Scientist: How does a small helical protein grip exposed beta strands, where hydrophobic side chains lie among charged and polar ones? The target is a PilZ domain-containing protein from Gammaproteobacteria, possibly just one domain of it.

Its sequence is: MEGVSSKLKSWWQQKNTTKSEPVQTVSEEVMHLFRLRREHRLLQARFSGVEDVFQSLLLEVDLEQNRLLLDEPFPHRFPVQSWVGRRIKVSTSEGGLATRFESRVCDLVQLDQASALVLEMPRDIMAAQRRHHFRVIVNRRMPVDAVVRLPGQGNLAATVLDLSASGIRLSIPGAFSVLEEDAKLCLRLGAESPMVSLLSVRNLMPSTQEDDYTEVGAMMSGLNSSQLKTIERFLVRMQRAQRQQELEAGLA

The starting minibinder, 68 residues long, is: SSEIVQELVNEQGGEPVPVAFLQPFEDPTLEDIELVLEFLVIHSTDPRIRRAAERALRDVRAEIRRRQ

Colleague: It has to cover the hydrophobic surface while offering partners to the polar groups it shields from water. All structures and outcomes here are computed predictions, untested by experiment.

At the start, the binder's third helix lays Leu35 and Phe39 against target Val147 and Cys186, while binder Asp32 pairs with target Arg149 and Lys184. The first helix leans on the target's N-terminal segment. Each variant is compared with the template, the best design so far.

Scientist: What happens with phenylalanine 39 to isoleucine in the binder's third helix, plus arginine 67 to lysine in its fourth?

Colleague: That variant ranks worse, and no reliable bound arrangement emerges. In the template, Phe39 lies against target Asp145, Val147, Cys186, Arg188 and Pro194, whereas Arg67 only grazes target Lys9. A shorter, branched isoleucine probably cannot cover what the ring does, though the two mutations are not separated.

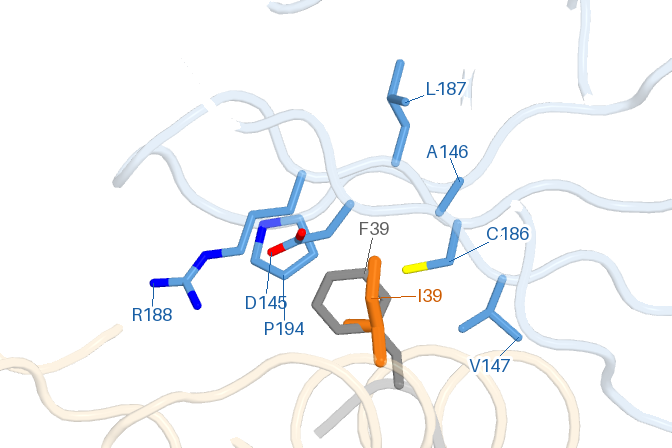
Phenylalanine 39 to isoleucine, with the old side chain gray, the new one orange, and target residues including Val147, Cys186 and Pro194 blue. Each close-up shows one of several predicted models, with close polar atoms joined by dashes; some don't hold up in repeat predictions, and the text doesn't count them.

Scientist: And isoleucine 4 to methionine with glutamine 12 to arginine, both in the first helix?

Colleague: Predicted binding is about the same, so the template stays. The binder shifts, and Met4 gives up the contact Ile4 makes with target Trp11. Neither residue at binder position 12 engages the target consistently. The Trp11 contact seems dispensable.

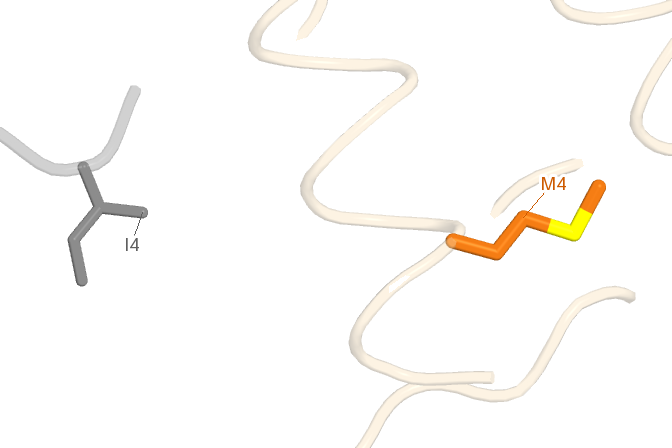
Isoleucine 4 to methionine, with the old binder superimposed on the new pose.

Scientist: What about valine 36 to alanine, in the third helix?

Colleague: It scores level with the template and is not kept. Val36 only brushes target Val196, and alanine has no lasting contact. As the pose moves, binder Ile42 meets target Ala157, while binder Glu11 loses its salt bridge to target Lys7. Those changes may offset each other.

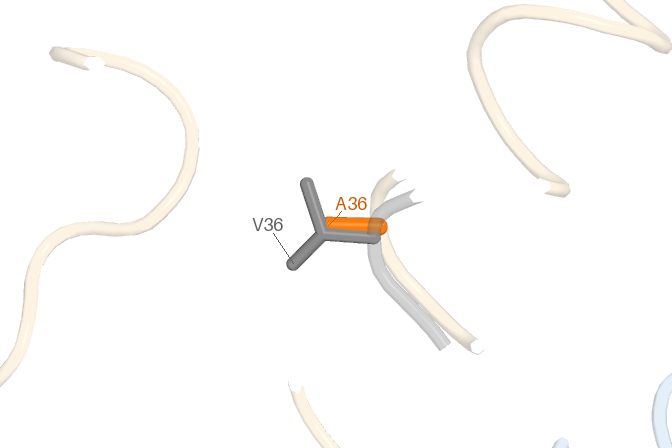
Valine 36 to alanine, with the old binder overlaid on the new pose.

Scientist: How does glutamate 38 to leucine fare, in the same helix?

Colleague: Predicted binding is weaker. Glu38 rests against target Asn155 and hydrogen-bonds to it, a bond leucine's side chain cannot make. That loss is a plausible cause, but the variant's placement is too uncertain to show what leucine does instead.

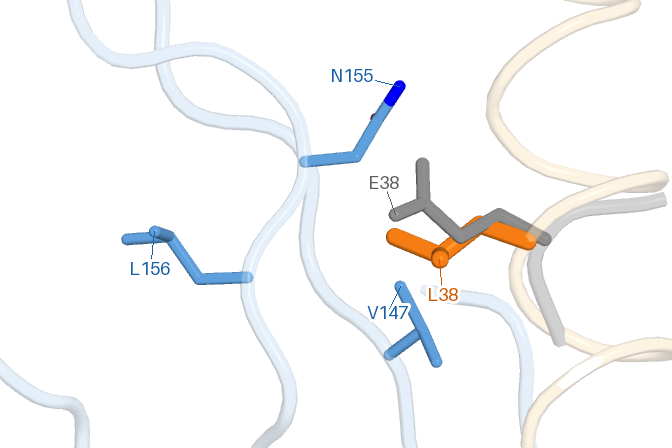
Glutamate 38 to leucine, beside target Val147, Asn155 and Leu156.

Scientist: And proline 28 to glycine, near the start of that helix?

Colleague: This ranks better and becomes the template. Pro28 sits against target Trp12, whereas Gly28 just skims target Lys184 in a shifted pose. Binder Glu34 gains a salt bridge to target Arg149 and a hydrogen bond to target Asn155, and binder Ser2 bonds to the backbone of target Pro194. In exchange, binder Glu11, Phe25 and Asp32 lose their respective links to target Lys7, Val196 and Arg149. Replacing rigid proline with flexible glycine may let the helix settle differently on the strands.

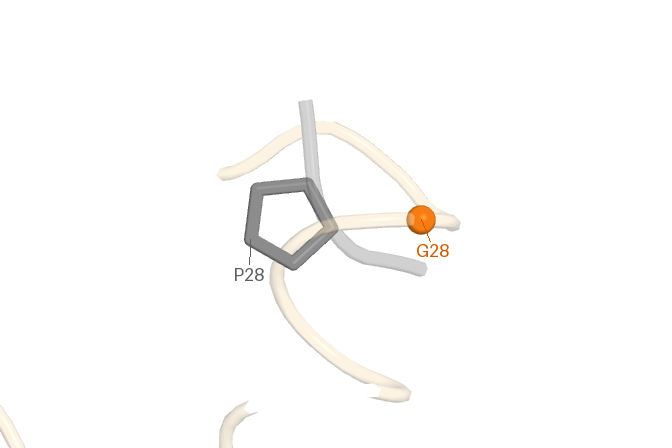
Proline 28 to glycine, with the old binder aligned to the new pose.

Scientist: With Gly28 in place, what comes of glutamate 3 to aspartate in the first helix and phenylalanine 21 to tyrosine in the second?

Colleague: The pair scores below the template. Binder position 3 has no stable contact either way. Phe21 lies against target Leu8, but Tyr21 meets target Ser193 as the binder moves. Binder Asp32 gains packing against target Lys184, while binder Ser2 loses its backbone bond. The added hydroxyl may favor a more polar neighbor, but neither mutation is isolated.

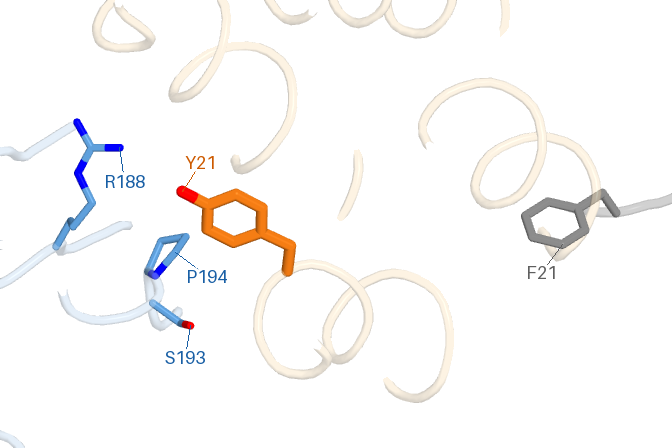
Phenylalanine 21 to tyrosine near target Arg188, Ser193 and Pro194, with the old binder overlaid on the new pose.

Scientist: What does phenylalanine 39 to tyrosine do?

Colleague: It ranks far worse. The template's ring nestles among target Asp145, Ala146, Val147, Cys186, Arg188 and Pro194, and the variant cannot be placed with confidence. Tyrosine adds only a hydroxyl, so the site may lack room or a bonding partner for it. Together with the isoleucine variant, this suggests a close fit to phenylalanine.

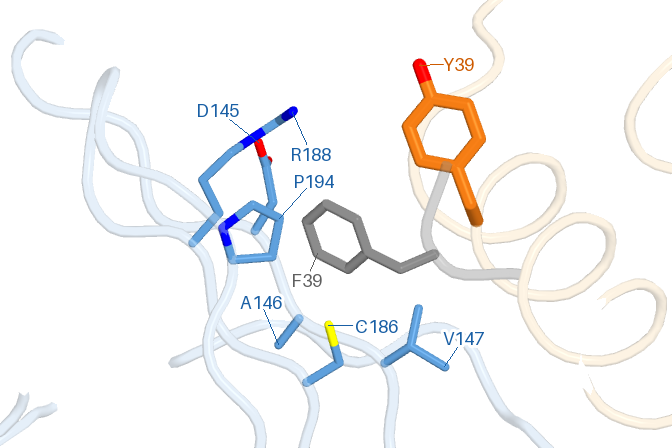
Phenylalanine 39 to tyrosine near target Val147, Cys186 and Arg188, with the variant superimposed on the earlier design's pose.

Scientist: How about glutamate 7 to serine in the first helix, with histidine 43 to glutamate in the third?

Colleague: Predicted binding is much weaker. His43 lies against target Asp145 and hydrogen-bonds to the backbone of target Ala146. Glu43 loses that bond and brings a negative charge close to the aspartate. Binder Glu34 also loses its bond to target Asn155, and binder Leu35 trades target Val147 for Val196. Binder position 7 has no regular partner before or after, so repulsion at 43 is the likelier cause, though unproven.

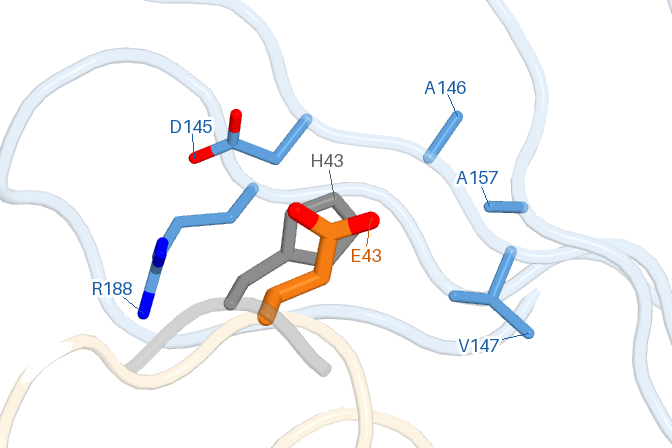
Histidine 43 to glutamate, with target residues including Asp145, Ala146 and Arg188.

Scientist: And histidine 43 to asparagine alone?

Colleague: It scores below the template. Asn43 still touches target Asp145 and gains a backbone hydrogen bond with target Arg188, but the bond to target Ala146 disappears, as does binder Ser2's bond to target Pro194. Since even a neutral replacement costs something, histidine's shape and bonding probably matter.

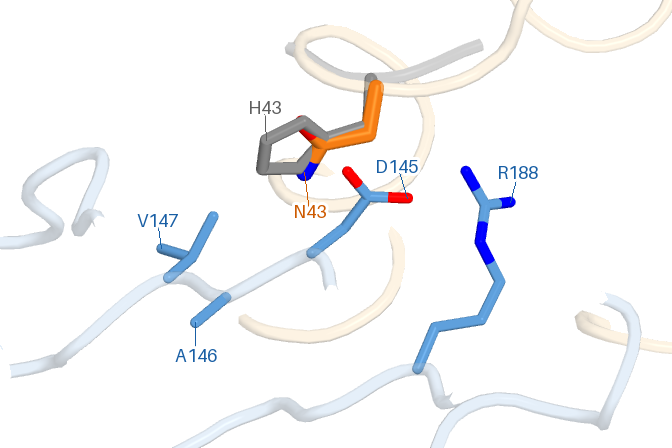
Histidine 43 to asparagine, beside target Asp145, Ala146, Val147 and Arg188.

Scientist: What follows from isoleucine 4 to tryptophan in the first helix, plus aspartate 32 to tyrosine in the third?

Colleague: The variant ranks far worse, with no dependable pose. In the template, Ile4 rests on target Trp11 and Trp12, and Asp32 forms a salt bridge with target Lys184. Both replacements add bulk, and one removes a charge. This pair alone cannot say which matters.

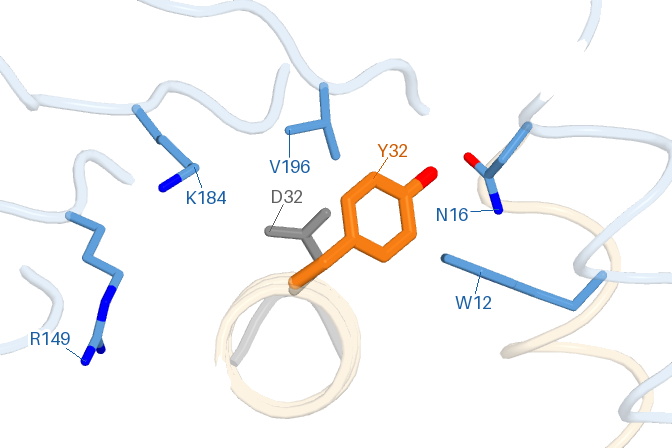
Aspartate 32 to tyrosine, with target residues including Trp12, Arg149 and Lys184.

Scientist: What about proline 24 to glutamine in the second helix, with glutamate 38 to serine in the third?

Colleague: Predicted binding is stronger, and both mutations join Gly28 in the template. Binder position 24 makes no persistent contact in either form. Ser38 keeps glutamate's packing and hydrogen bond with target Asn155. Serine may make that bond with less side-chain motion to restrain, or removing proline may ease the second helix. The contacts do not explain the gain.

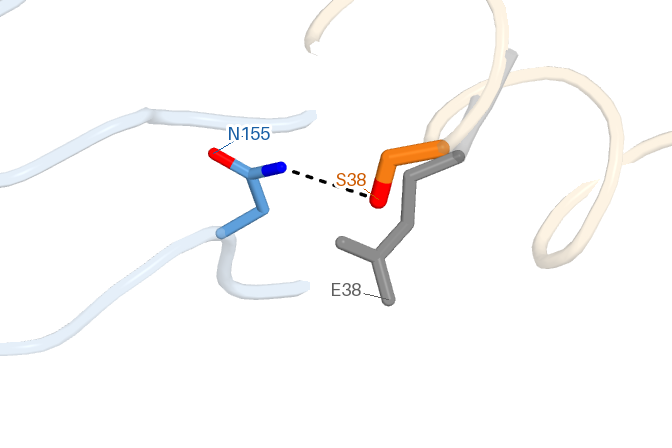
Glutamate 38 to serine, beside target Asn155.

Scientist: From there, how does serine 38 to tyrosine compare?

Colleague: It ranks worse. Tyr38 lies against target Val147 and Asn155 but loses the hydrogen bond to the latter, while binder His43 gains a backbone bond with target Arg188. As with leucine here, the inference is that bonding to Asn155 is worth more than added hydrophobic surface.

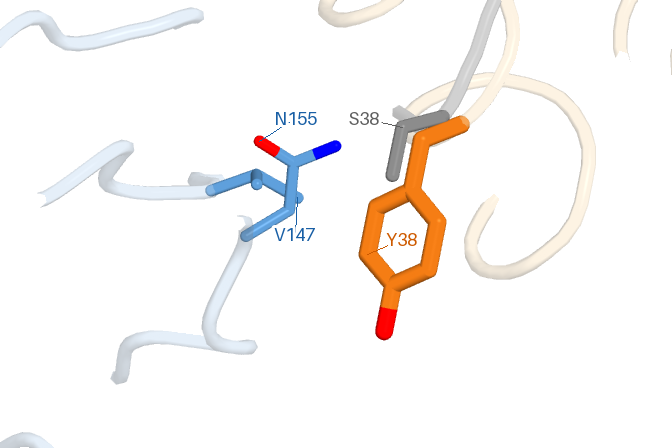
Serine 38 to tyrosine, beside target Val147 and Asn155.

Scientist: And serine 2 to valine, in the first helix?

Colleague: The ranking is essentially unchanged, so serine stays. In this template Ser2 only grazes target Ser193 and Pro194. Valine packs against that proline, a reasonable hydrophobic pairing that brings no evident benefit.

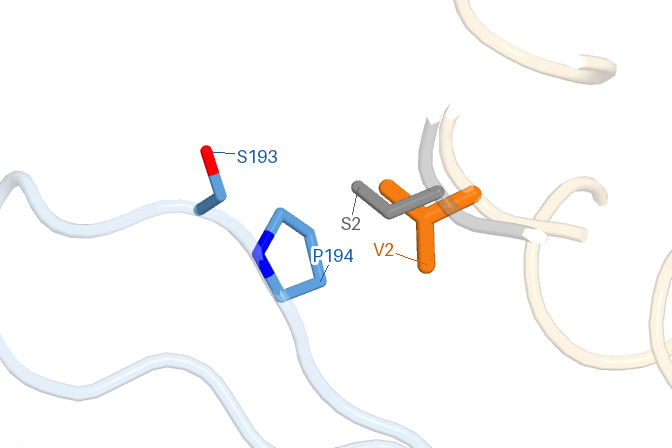
Serine 2 to valine, near target Ser193 and Pro194.

Scientist: What does aspartate 32 to tyrosine do by itself?

Colleague: It scores far below the template. Here Asp32 forms salt bridges with target Arg149 and Lys184, and tyrosine exchanges them for packing against target Val196. A neutral ring apparently cannot replace a carboxylate beside those positive charges. This mutation could also account for the earlier result with binder Trp4, although that does not show tryptophan is harmless.

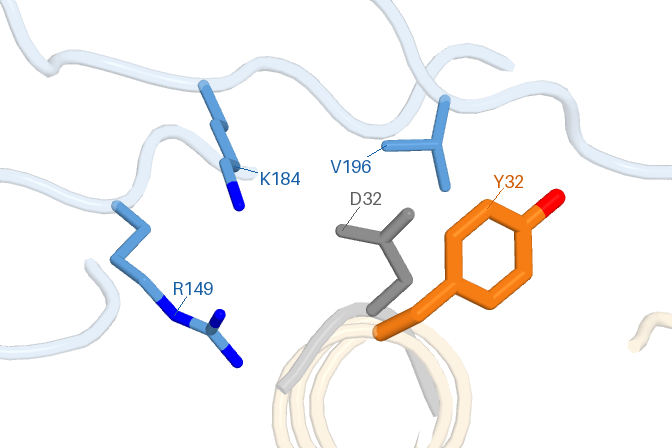
Aspartate 32 to tyrosine, beside target Arg149, Lys184 and Val196.

Scientist: And valine 17 to isoleucine, in a binder loop?

Colleague: Predicted binding holds about steady, and the template stands. Neither side chain keeps contact with the target, so the extra carbon presumably has little to act on.

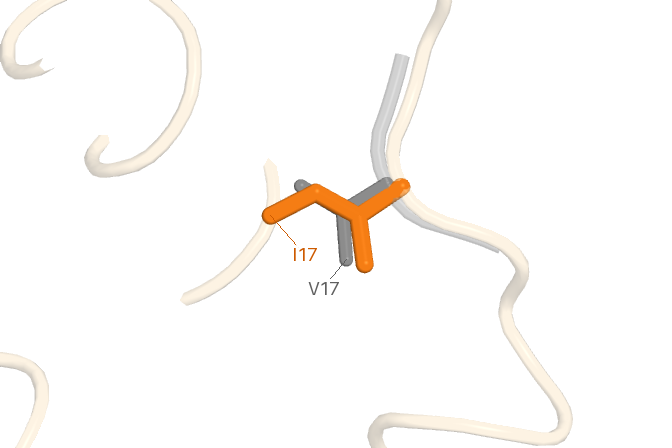
Valine 17 to isoleucine, with the old binder superimposed on the new pose.

Scientist: Which design is best overall?

Colleague: The one combining proline 24 to glutamine, proline 28 to glycine and glutamate 38 to serine. It ranks far better than the start, with a confidently predicted interface.

Its sequence is: SSEIVQELVNEQGGEPVPVAFLQQFEDGTLEDIELVLSFLVIHSTDPRIRRAAERALRDVRAEIRRRQ

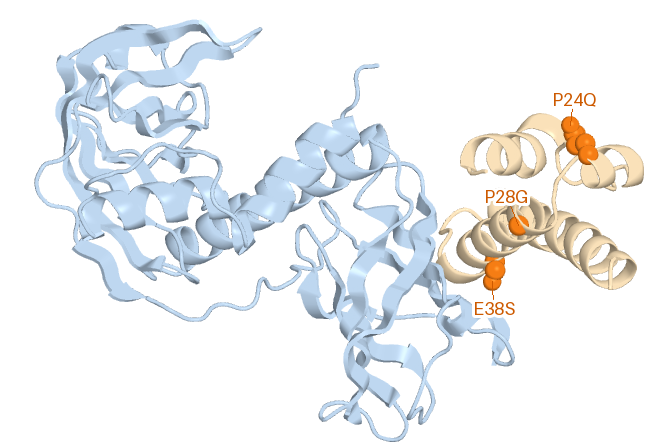
The whole final complex, with the target pale blue, the binder pale orange, and side chains that differ from the start as orange spheres.

Scientist: So what does this target want from a binder?

Colleague: The predictions favor one helix against the strands, with a hydrophobic center and polar partners around it. Binder Leu35 and Phe39 cover target Val147 and Cys186, and binder Ile42 also meets Val147. Of these, only position 39 is varied, and phenylalanine is preferred.

Around that center, they favor binder Asp32 facing target Arg149 and Lys184, a small hydrogen-bonding residue at 38 for target Asn155, and histidine at 43 for the backbone of target Ala146. Binder Glu31 adds a backbone hydrogen bond with target Arg149, and binder Glu34 bonds to target Asn155. Glycine is preferred to proline at binder position 28, perhaps for how it seats the helix.

The predictions argue against tyrosine at binder position 32, 38 or 39, leucine at 38 and asparagine at 43, and probably against isoleucine at 39 or a negative charge beside target Asp145.